# Reading an antibody interface with TEN1

A phenylalanine on a helix, flanked in sequence by lysine and arginine, marks this site on Schistosoma CST complex subunit TEN1. The binder is an antibody Fv. All structures and outcomes here are computed predictions, and real binding may differ.

Target: MPRNAEVHICHGKYLVAGICKNRKFRLVGLQEQLSKEGHTPYLHDTSDLYEVTEIKVNEEVVHQCKVTDFQFGGDGELDPLCKIIVDKVNTAY

Starting design: VH: EVQLVESGGGLVQPGGSLRLSCAASEITSGKYYDRWVRQAPGKGLEWVSDIYRKHLKYYADSVKGRFSISRDNSKNTMYLQMSDLRAEDTAVYYCARTEYSEFKLNDVWGQGTTVTVSS VL: DIQMTQSPASLSASVGDRVTISCQASQDINDYLNWYQHKPGRAPKLLIFDADSLETGVPSRFSGSGSGTHFTLTISSLQPEDIATYYCLQDHNYPYTFGGGTKVEIK

Computed backbone of the complex, before any changes:
Amino acid sequence: MPRNAEVHICHGKYLVAGICKNRKFRLVGLQEQLSKEGHTPYLHDTSDLYEVTEIKVNEEVVHQCKVTDFQFGGDGELDPLCKIIVDKVNTAY
Amino acid sequence: EVQLVESGGGLVQPGGSLRLSCAASEITSGKYYDRWVRQAPGKGLEWVSDIYRKHLKYYADSVKGRFSISRDNSKNTMYLQMSDLRAEDTAVYYCARTEYSEFKLNDVWGQGTTVTVSS
Amino acid sequence: DIQMTQSPASLSASVGDRVTISCQASQDINDYLNWYQHKPGRAPKLLIFDADSLETGVPSRFSGSGSGTHFTLTISSLQPEDIATYYCLQDHNYPYTFGGGTKVEIK
Repeated sequence: MPRNAEVHICHGKYLVAGICKNRKFRLVGLQEQLSKEGHTPYLHDTSDLYEVTEIKVNEEVVHQCKVTDFQFGGDGELDPLCKIIVDKVNTAY
Repeated sequence: EVQLVESGGGLVQPGGSLRLSCAASEITSGKYYDRWVRQAPGKGLEWVSDIYRKHLKYYADSVKGRFSISRDNSKNTMYLQMSDLRAEDTAVYYCARTEYSEFKLNDVWGQGTTVTVSS
Repeated sequence: DIQMTQSPASLSASVGDRVTISCQASQDINDYLNWYQHKPGRAPKLLIFDADSLETGVPSRFSGSGSGTHFTLTISSLQPEDIATYYCLQDHNYPYTFGGGTKVEIK
């Protein structure tokens, strides 16, 4: 079965030095790597996830982490967290 | 400061194709989105498409399946390939670049290129 | 898709007046709301990002407020160079959507 999954990236608020702007840009590397693998990423900002990012495929959480664990910007190729998540998405059904 | 220059606009018949280009004068980082926004005569602004790096591409519903955004990083140029053009695609097309840092953003626009779709 | 409704569609005010423009989102967009100024024959210009953050080089008479579904742009003392159409843009979720615009004129 091809790995063209719909990948839902759910995240909430977090603080860096008391400021919470441009936070989505920590998730662009993951989205780039998922798209490179033929998946379709969807980004969701939700109020019930404080400092947590959840990655869902087929309504199941395949990974959980802090948004600050991702590198800021970039294409995600050298981010080991992005590789871990892509591998988990590729093996989900 | 980055300057953006659009080109490739013109008169085209319905069903035709055009490729718009957006050349940037420089790149200071890899932390930016490139964007197309259009304005039809007498209408407001309409978001058309975004691209981040190579693989993250997004389209308005009105153009999905007909337009394709791409970027050639060696030429520091973004493209919008428009196919199956319709009268409602007549507009001034602007390119824009949004550069991000952790705490601020910098937004730069081109002056626009005009696409006219008429029989 | 998220719909953005601006009001008023147009307004006319005197130099020095306080001007307020509203933007309503069809669903919660947190603070992912930007304001643009657009003068005919020119490129659009970003004024406010993330609902209330002023872009570099924008005069301090411009301010934004709001979160969730209701947002405002305020010009504390209208100047002749502020004649333009103003647009809100949500960048909470794709597809991104502009409001219909508010044309501001000097009477």

Binder residues are labelled heavy or light, and unlabelled residues belong to the target. Numbering is sequential along each chain. Each variant is built on and compared with the reference, the best design so far.

## Variant 1

Q: Estimate whether heavy R53A/S101M improves, impairs or maintains binding.

A: It likely improves binding, by the prediction, and becomes the reference. In CDR-H2, heavy A53 rests against E32, whereas the arginine lay against G74 and D75. In CDR-H3, heavy M101 keeps the backbone hydrogen bond to N22. This comparison cannot separate the two swaps.

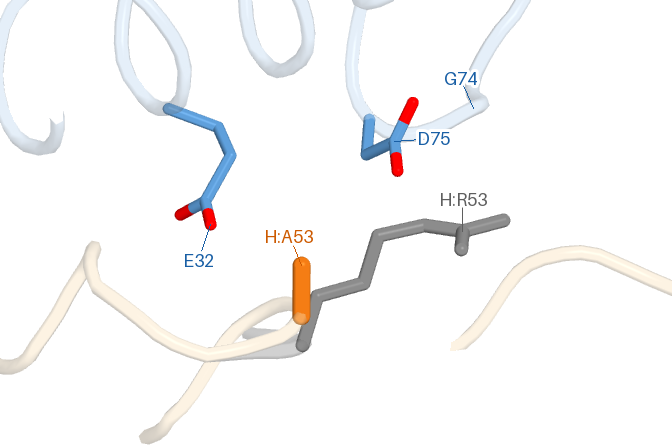
Heavy R53A near target E32, G74 and D75, with the old side chain gray, the new one orange and target residues blue. Each close-up shows one of several predicted models, with close polar atoms joined by dashes; the text counts only contacts that most of the models share.

## Variant 2

Q: Which direction does binding move with heavy H55Y/T98Y/K104E?

A: Sharply upward in the prediction, and all three swaps carry forward. Heavy Y55 still covers E32, S35 and K36, though without histidine's side-chain bond to E32. Heavy Y98 makes no lasting contact. Heavy E104 gains a backbone hydrogen bond to N22, and its charge may suit the basic stretch around K21 and R23. No single swap can be credited.

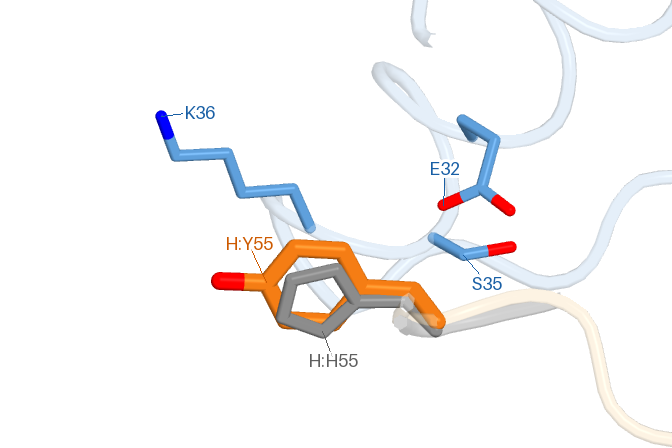
Heavy H55Y beside target E32, S35 and K36.

## Variant 3

Q: Does heavy E104N/light D91S hurt binding?

A: Yes, predicted binding suffers badly. Heavy N104 loses the backbone bond to N22, while light S91 keeps its backbone bond to K24 but forfeits the salt bridge. Removing two acids from a basic neighbourhood is a plausible cause.

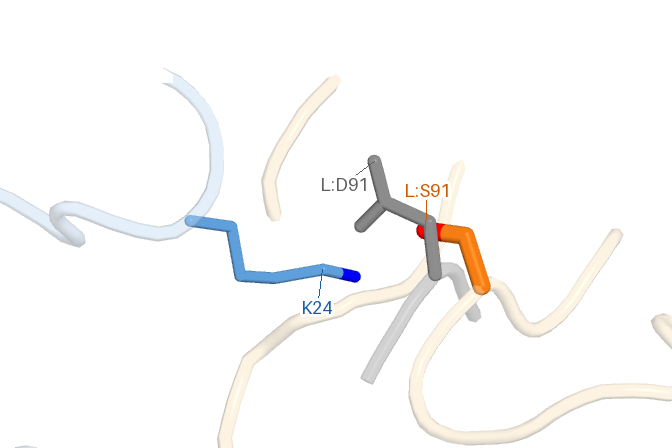
Light D91S beside target K24.

## Variant 4

Q: Does heavy F103M/light Y32A tend to improve or spoil binding?

A: It is predicted to spoil it. Heavy M103 trades contact with K21 for V16 and A17. Light A32 lacks the ring that lay against K24 and D45 and the hydroxyl that could bond to D45. The binder also shifts on the target, making blame hard to assign.

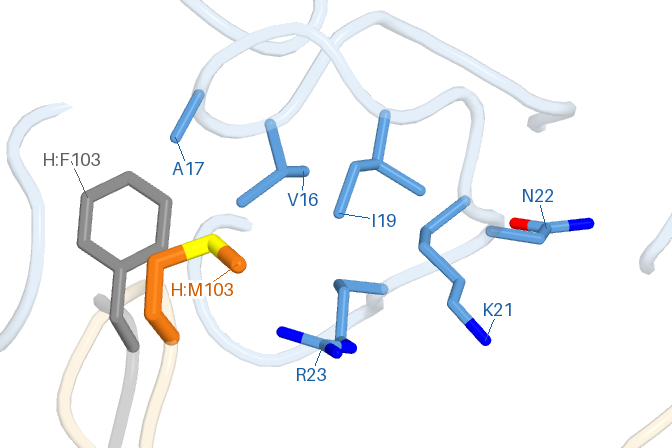
Heavy F103M among target V16, A17, I19, K21, N22 and R23.

## Variant 5

Q: After heavy E102M/F103Q, does the antibody bind more or less avidly?

A: Far less avidly, as modelled. Heavy M102 still meets N22 and F72 but cannot form glutamate's salt bridge with R26. Heavy Q103 loses phenylalanine's contact with K21. The missing charge pair may matter, although both swaps could contribute.

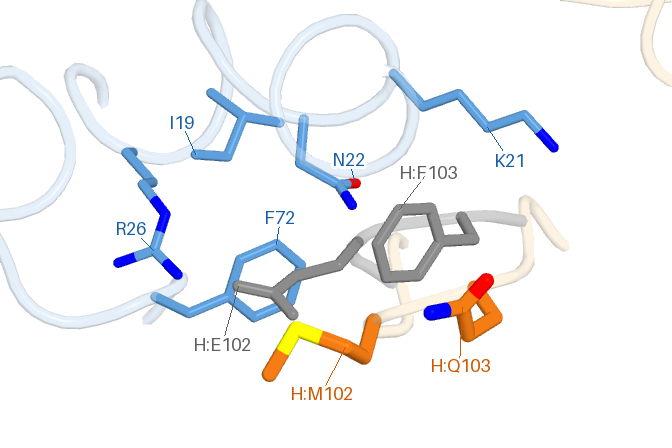
Heavy E102M/F103Q with target I19, K21, N22, R26 and F72.

## Variant 6

Q: Estimate whether heavy M101S improves, impairs or maintains binding.

A: It is expected to improve binding, and the restored serine joins the reference. The backbone bond to N22 persists. Elsewhere, heavy F103 reaches V16, and R23 gains a hydrogen bond with light N30 and a salt bridge with light D31. A smaller side chain may let neighbouring loops settle. In hindsight, heavy R53A probably drove the gain in variant 1.

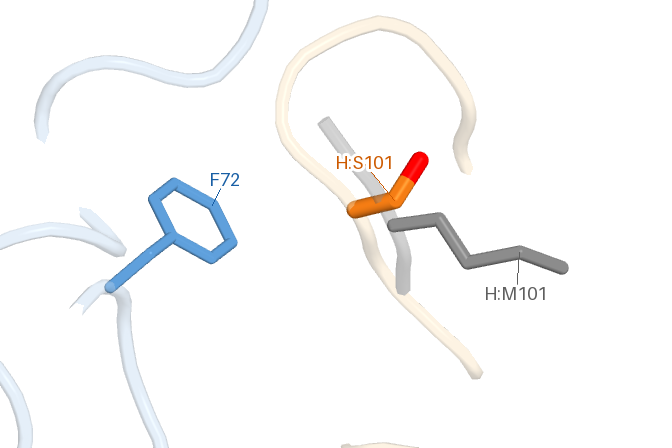
Heavy M101S near target F72.

## Variant 7

Q: Which direction does binding move with light D50T?

A: Nowhere; predicted binding stays about flat, and the reference is unchanged. This CDR-L2 aspartate only grazes K21 and N22, and threonine only grazes N22. An acid that lies near a lysine without pairing with it seems to add little.

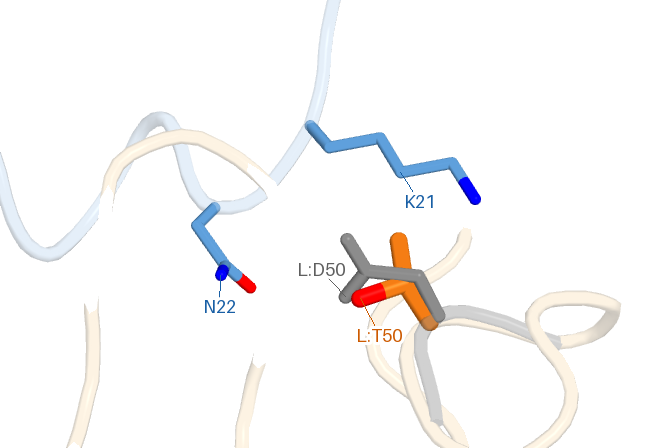
Light D50T near target K21 and N22.

## Variant 8

Q: Does heavy Y52L/K54A hurt binding?

A: Yes, it lowers predicted binding. Heavy Y52 lies against F25 and V28, whereas leucine leaves both and merely brushes E32. Heavy A54 preserves the backbone bond to E32. Lost aromatic cover over the hydrophobic patch is the likelier explanation, though it is not isolated.

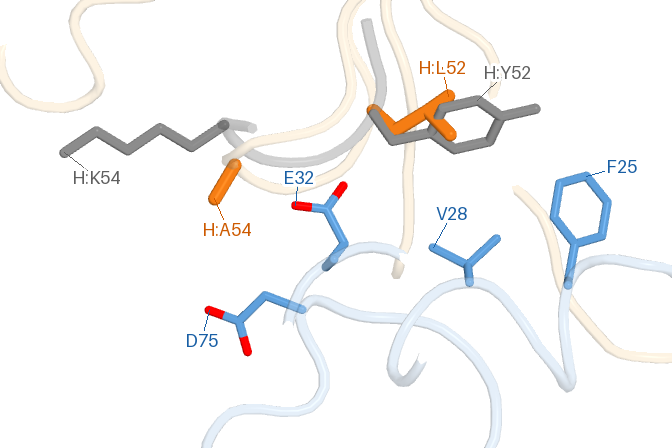
Heavy Y52L/K54A with target F25, V28, E32 and D75.

## Variant 9

Q: Would heavy Y58T/light Y32S tend to improve or spoil binding?

A: It tends to spoil it in the prediction. Heavy T58 loses the hydrogen bond to Q31. Light S32 only skims D45, where tyrosine contacted R23, K24 and D45 and bonded to R23 and D45. Both replacements keep a hydroxyl but presumably lack the reach.

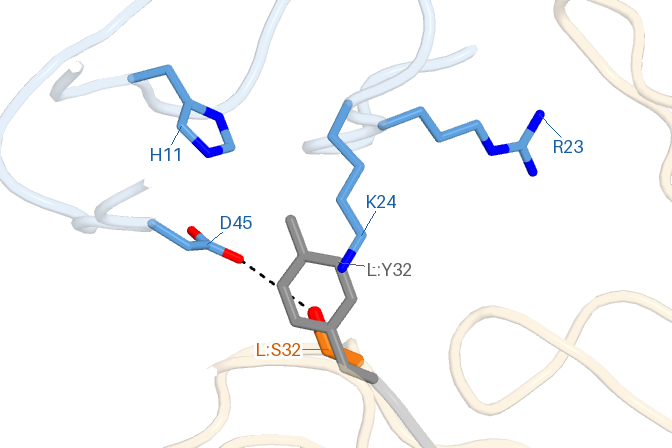
Light Y32S with target H11, R23, K24 and D45.

## Variant 10

Q: After heavy Y55H/Y100F/L105D, does the antibody bind more or less avidly?

A: Less avidly, the prediction suggests. Heavy H55 adds a hydrogen bond to E32, and heavy D105 forms a salt bridge with R23 where leucine hardly met the target. Heavy F100 keeps F25 and F72 but loses G73 and the bond to G74's backbone. The new polar contacts apparently fail to offset the losses.

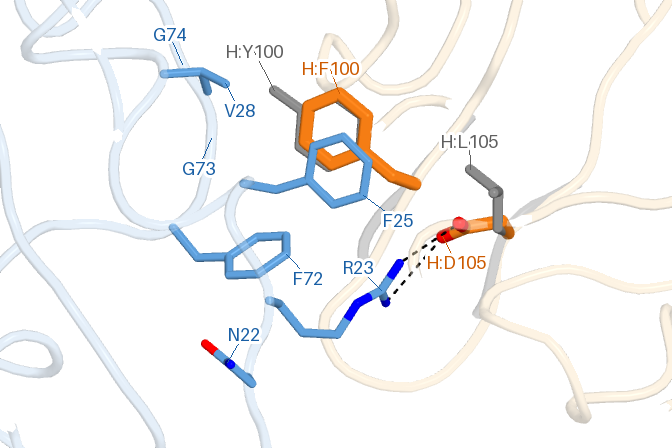
Heavy Y100F/L105D with target N22, R23, F25, V28, F72, G73 and G74.

## Variant 11

Q: Estimate whether heavy Y52F/L56D improves, impairs or maintains binding.

A: It is expected to impair binding severely. Heavy F52 retains contact with F25 and V28, while heavy D56 keeps E32 but loses Q31. Placing a carboxylate against E32 probably causes repulsion, although a cost from the missing tyrosine hydroxyl cannot be excluded.

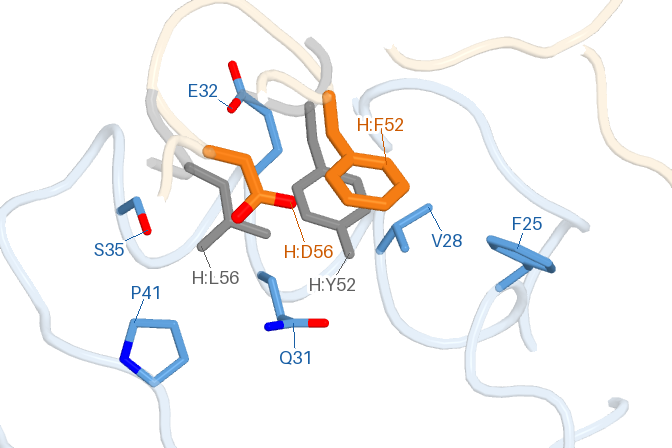
Heavy Y52F/L56D with target F25, V28, Q31, E32, S35 and P41.

## Variant 12

Q: Which direction does binding move with heavy Y55R/light D31Y?

A: Steeply downward, as computed. Heavy R55 keeps tyrosine's contacts and adds a salt bridge with E32. Light Y31 exchanges the R23 salt bridge for packing and a hydrogen bond at N22. Heavy Y100 also loses G73 and G74. These losses may outweigh the new bridge, but do not clearly explain so large a drop.

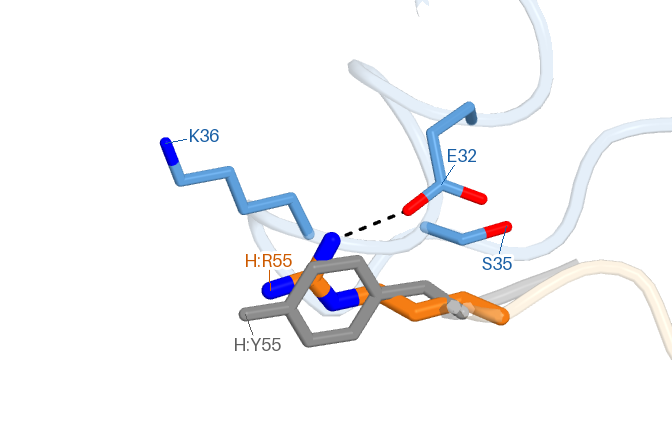
Heavy Y55R beside target E32, S35 and K36.

## Variant 13

Q: Does heavy E102Y hurt binding?

A: Yes, the predicted loss is large. Tyrosine still touches V16 and F72, but the R26 salt bridge becomes a hydrogen bond, and the C20 contact and backbone bonds to K21 and N22 disappear. Together with variant 5, this lone swap suggests that the position needs glutamate's charge and fit.

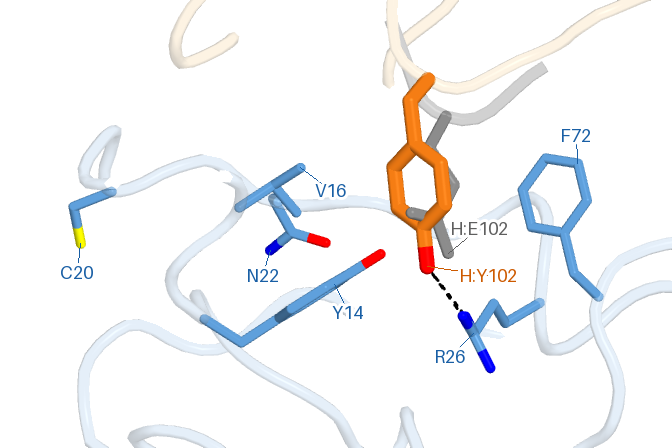
Heavy E102Y among target Y14, V16, C20, N22, R26 and F72.

## Variant 14

Q: Does heavy K31R/Y55H/Y100L tend to improve or spoil binding?

A: It is predicted to spoil it greatly. In CDR-H1, heavy R31 keeps G73 but leaves F72 and G74. Heavy L100 holds F25 and F72 but loses G73 and G74, while heavy H55 adds a bond to E32. A looser hold on the F72–G74 loop may be responsible, though the swaps are not separated.

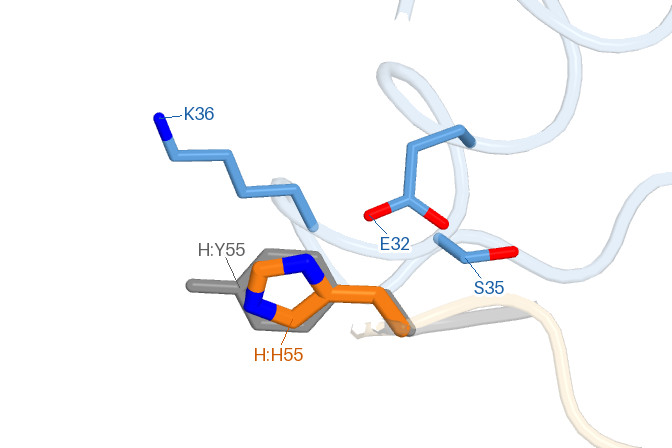
Heavy Y55H beside target E32, S35 and K36.

## Variant 15

Q: After heavy Y100I, does the antibody bind more or less avidly?

A: Less avidly, as modelled. Isoleucine preserves contact with F25 and F72 but loses G73 and the bond to G74's backbone, just as phenylalanine and leucine do. Light N30 and light D31 also release R23. Hydrophobic contact alone seems insufficient without tyrosine's far-reaching hydroxyl.

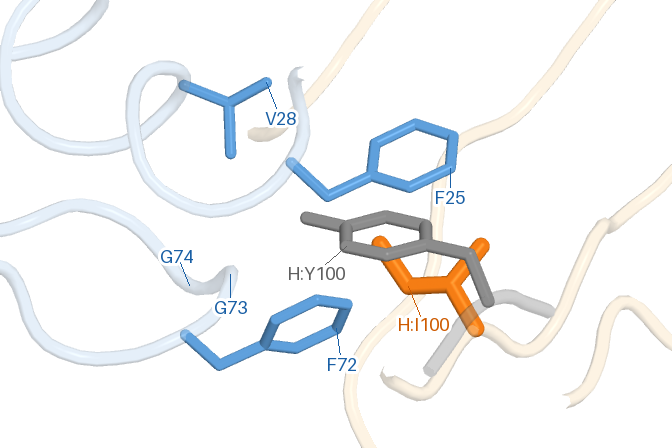
Heavy Y100I with target F25, V28, F72, G73 and G74.

## What this target wants

The best design overall is variant 6, predicted to bind far better than the start. It carries heavy R53A/H55Y/T98Y/K104E.

Final design: VH: EVQLVESGGGLVQPGGSLRLSCAASEITSGKYYDRWVRQAPGKGLEWVSDIYAKYLKYYADSVKGRFSISRDNSKNTMYLQMSDLRAEDTAVYYCARYEYSEFELNDVWGQGTTVTVSS VL: DIQMTQSPASLSASVGDRVTISCQASQDINDYLNWYQHKPGRAPKLLIFDADSLETGVPSRFSGSGSGTHFTLTISSLQPEDIATYYCLQDHNYPYTFGGGTKVEIK

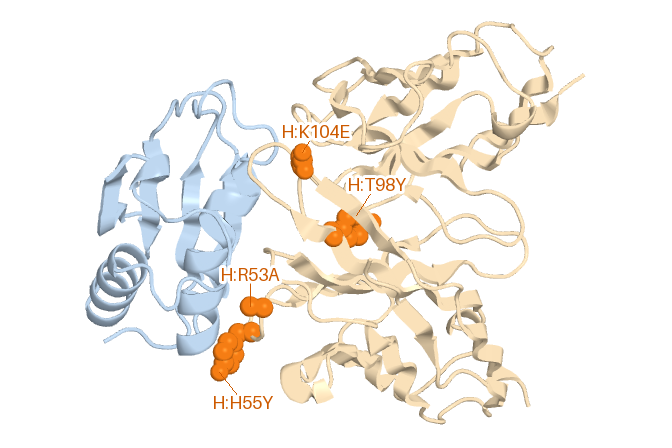
The final complex, with the target pale blue, the binder pale orange and side chains that differ from the start as orange spheres.

The predictions favor acids that pair with the target's basic stretch. The clearest case is heavy E102 with R26. Light D91 with K24, light D31 with R23 and heavy E104 beside N22 fit the pattern, though their evidence comes from combined swaps.

They also favor tyrosines, with the most direct support for heavy Y100, which covers F25 and F72 while bonding to G74's backbone. Combined swaps point to heavy Y52 on F25 and V28, heavy Y55 along E32, S35 and K36, heavy Y58 at Q31 and light Y32 at R23 and D45. Small side chains appear to suit heavy 53 and heavy 101, and hydrophobic ones heavy 56 and heavy 103, where leucine and phenylalanine remain.

The predictions disfavor neutralizing paired acids, shortening interface tyrosines and placing an acid against E32. An extra salt bridge is no assurance of better predicted binding when established contacts are lost along with it.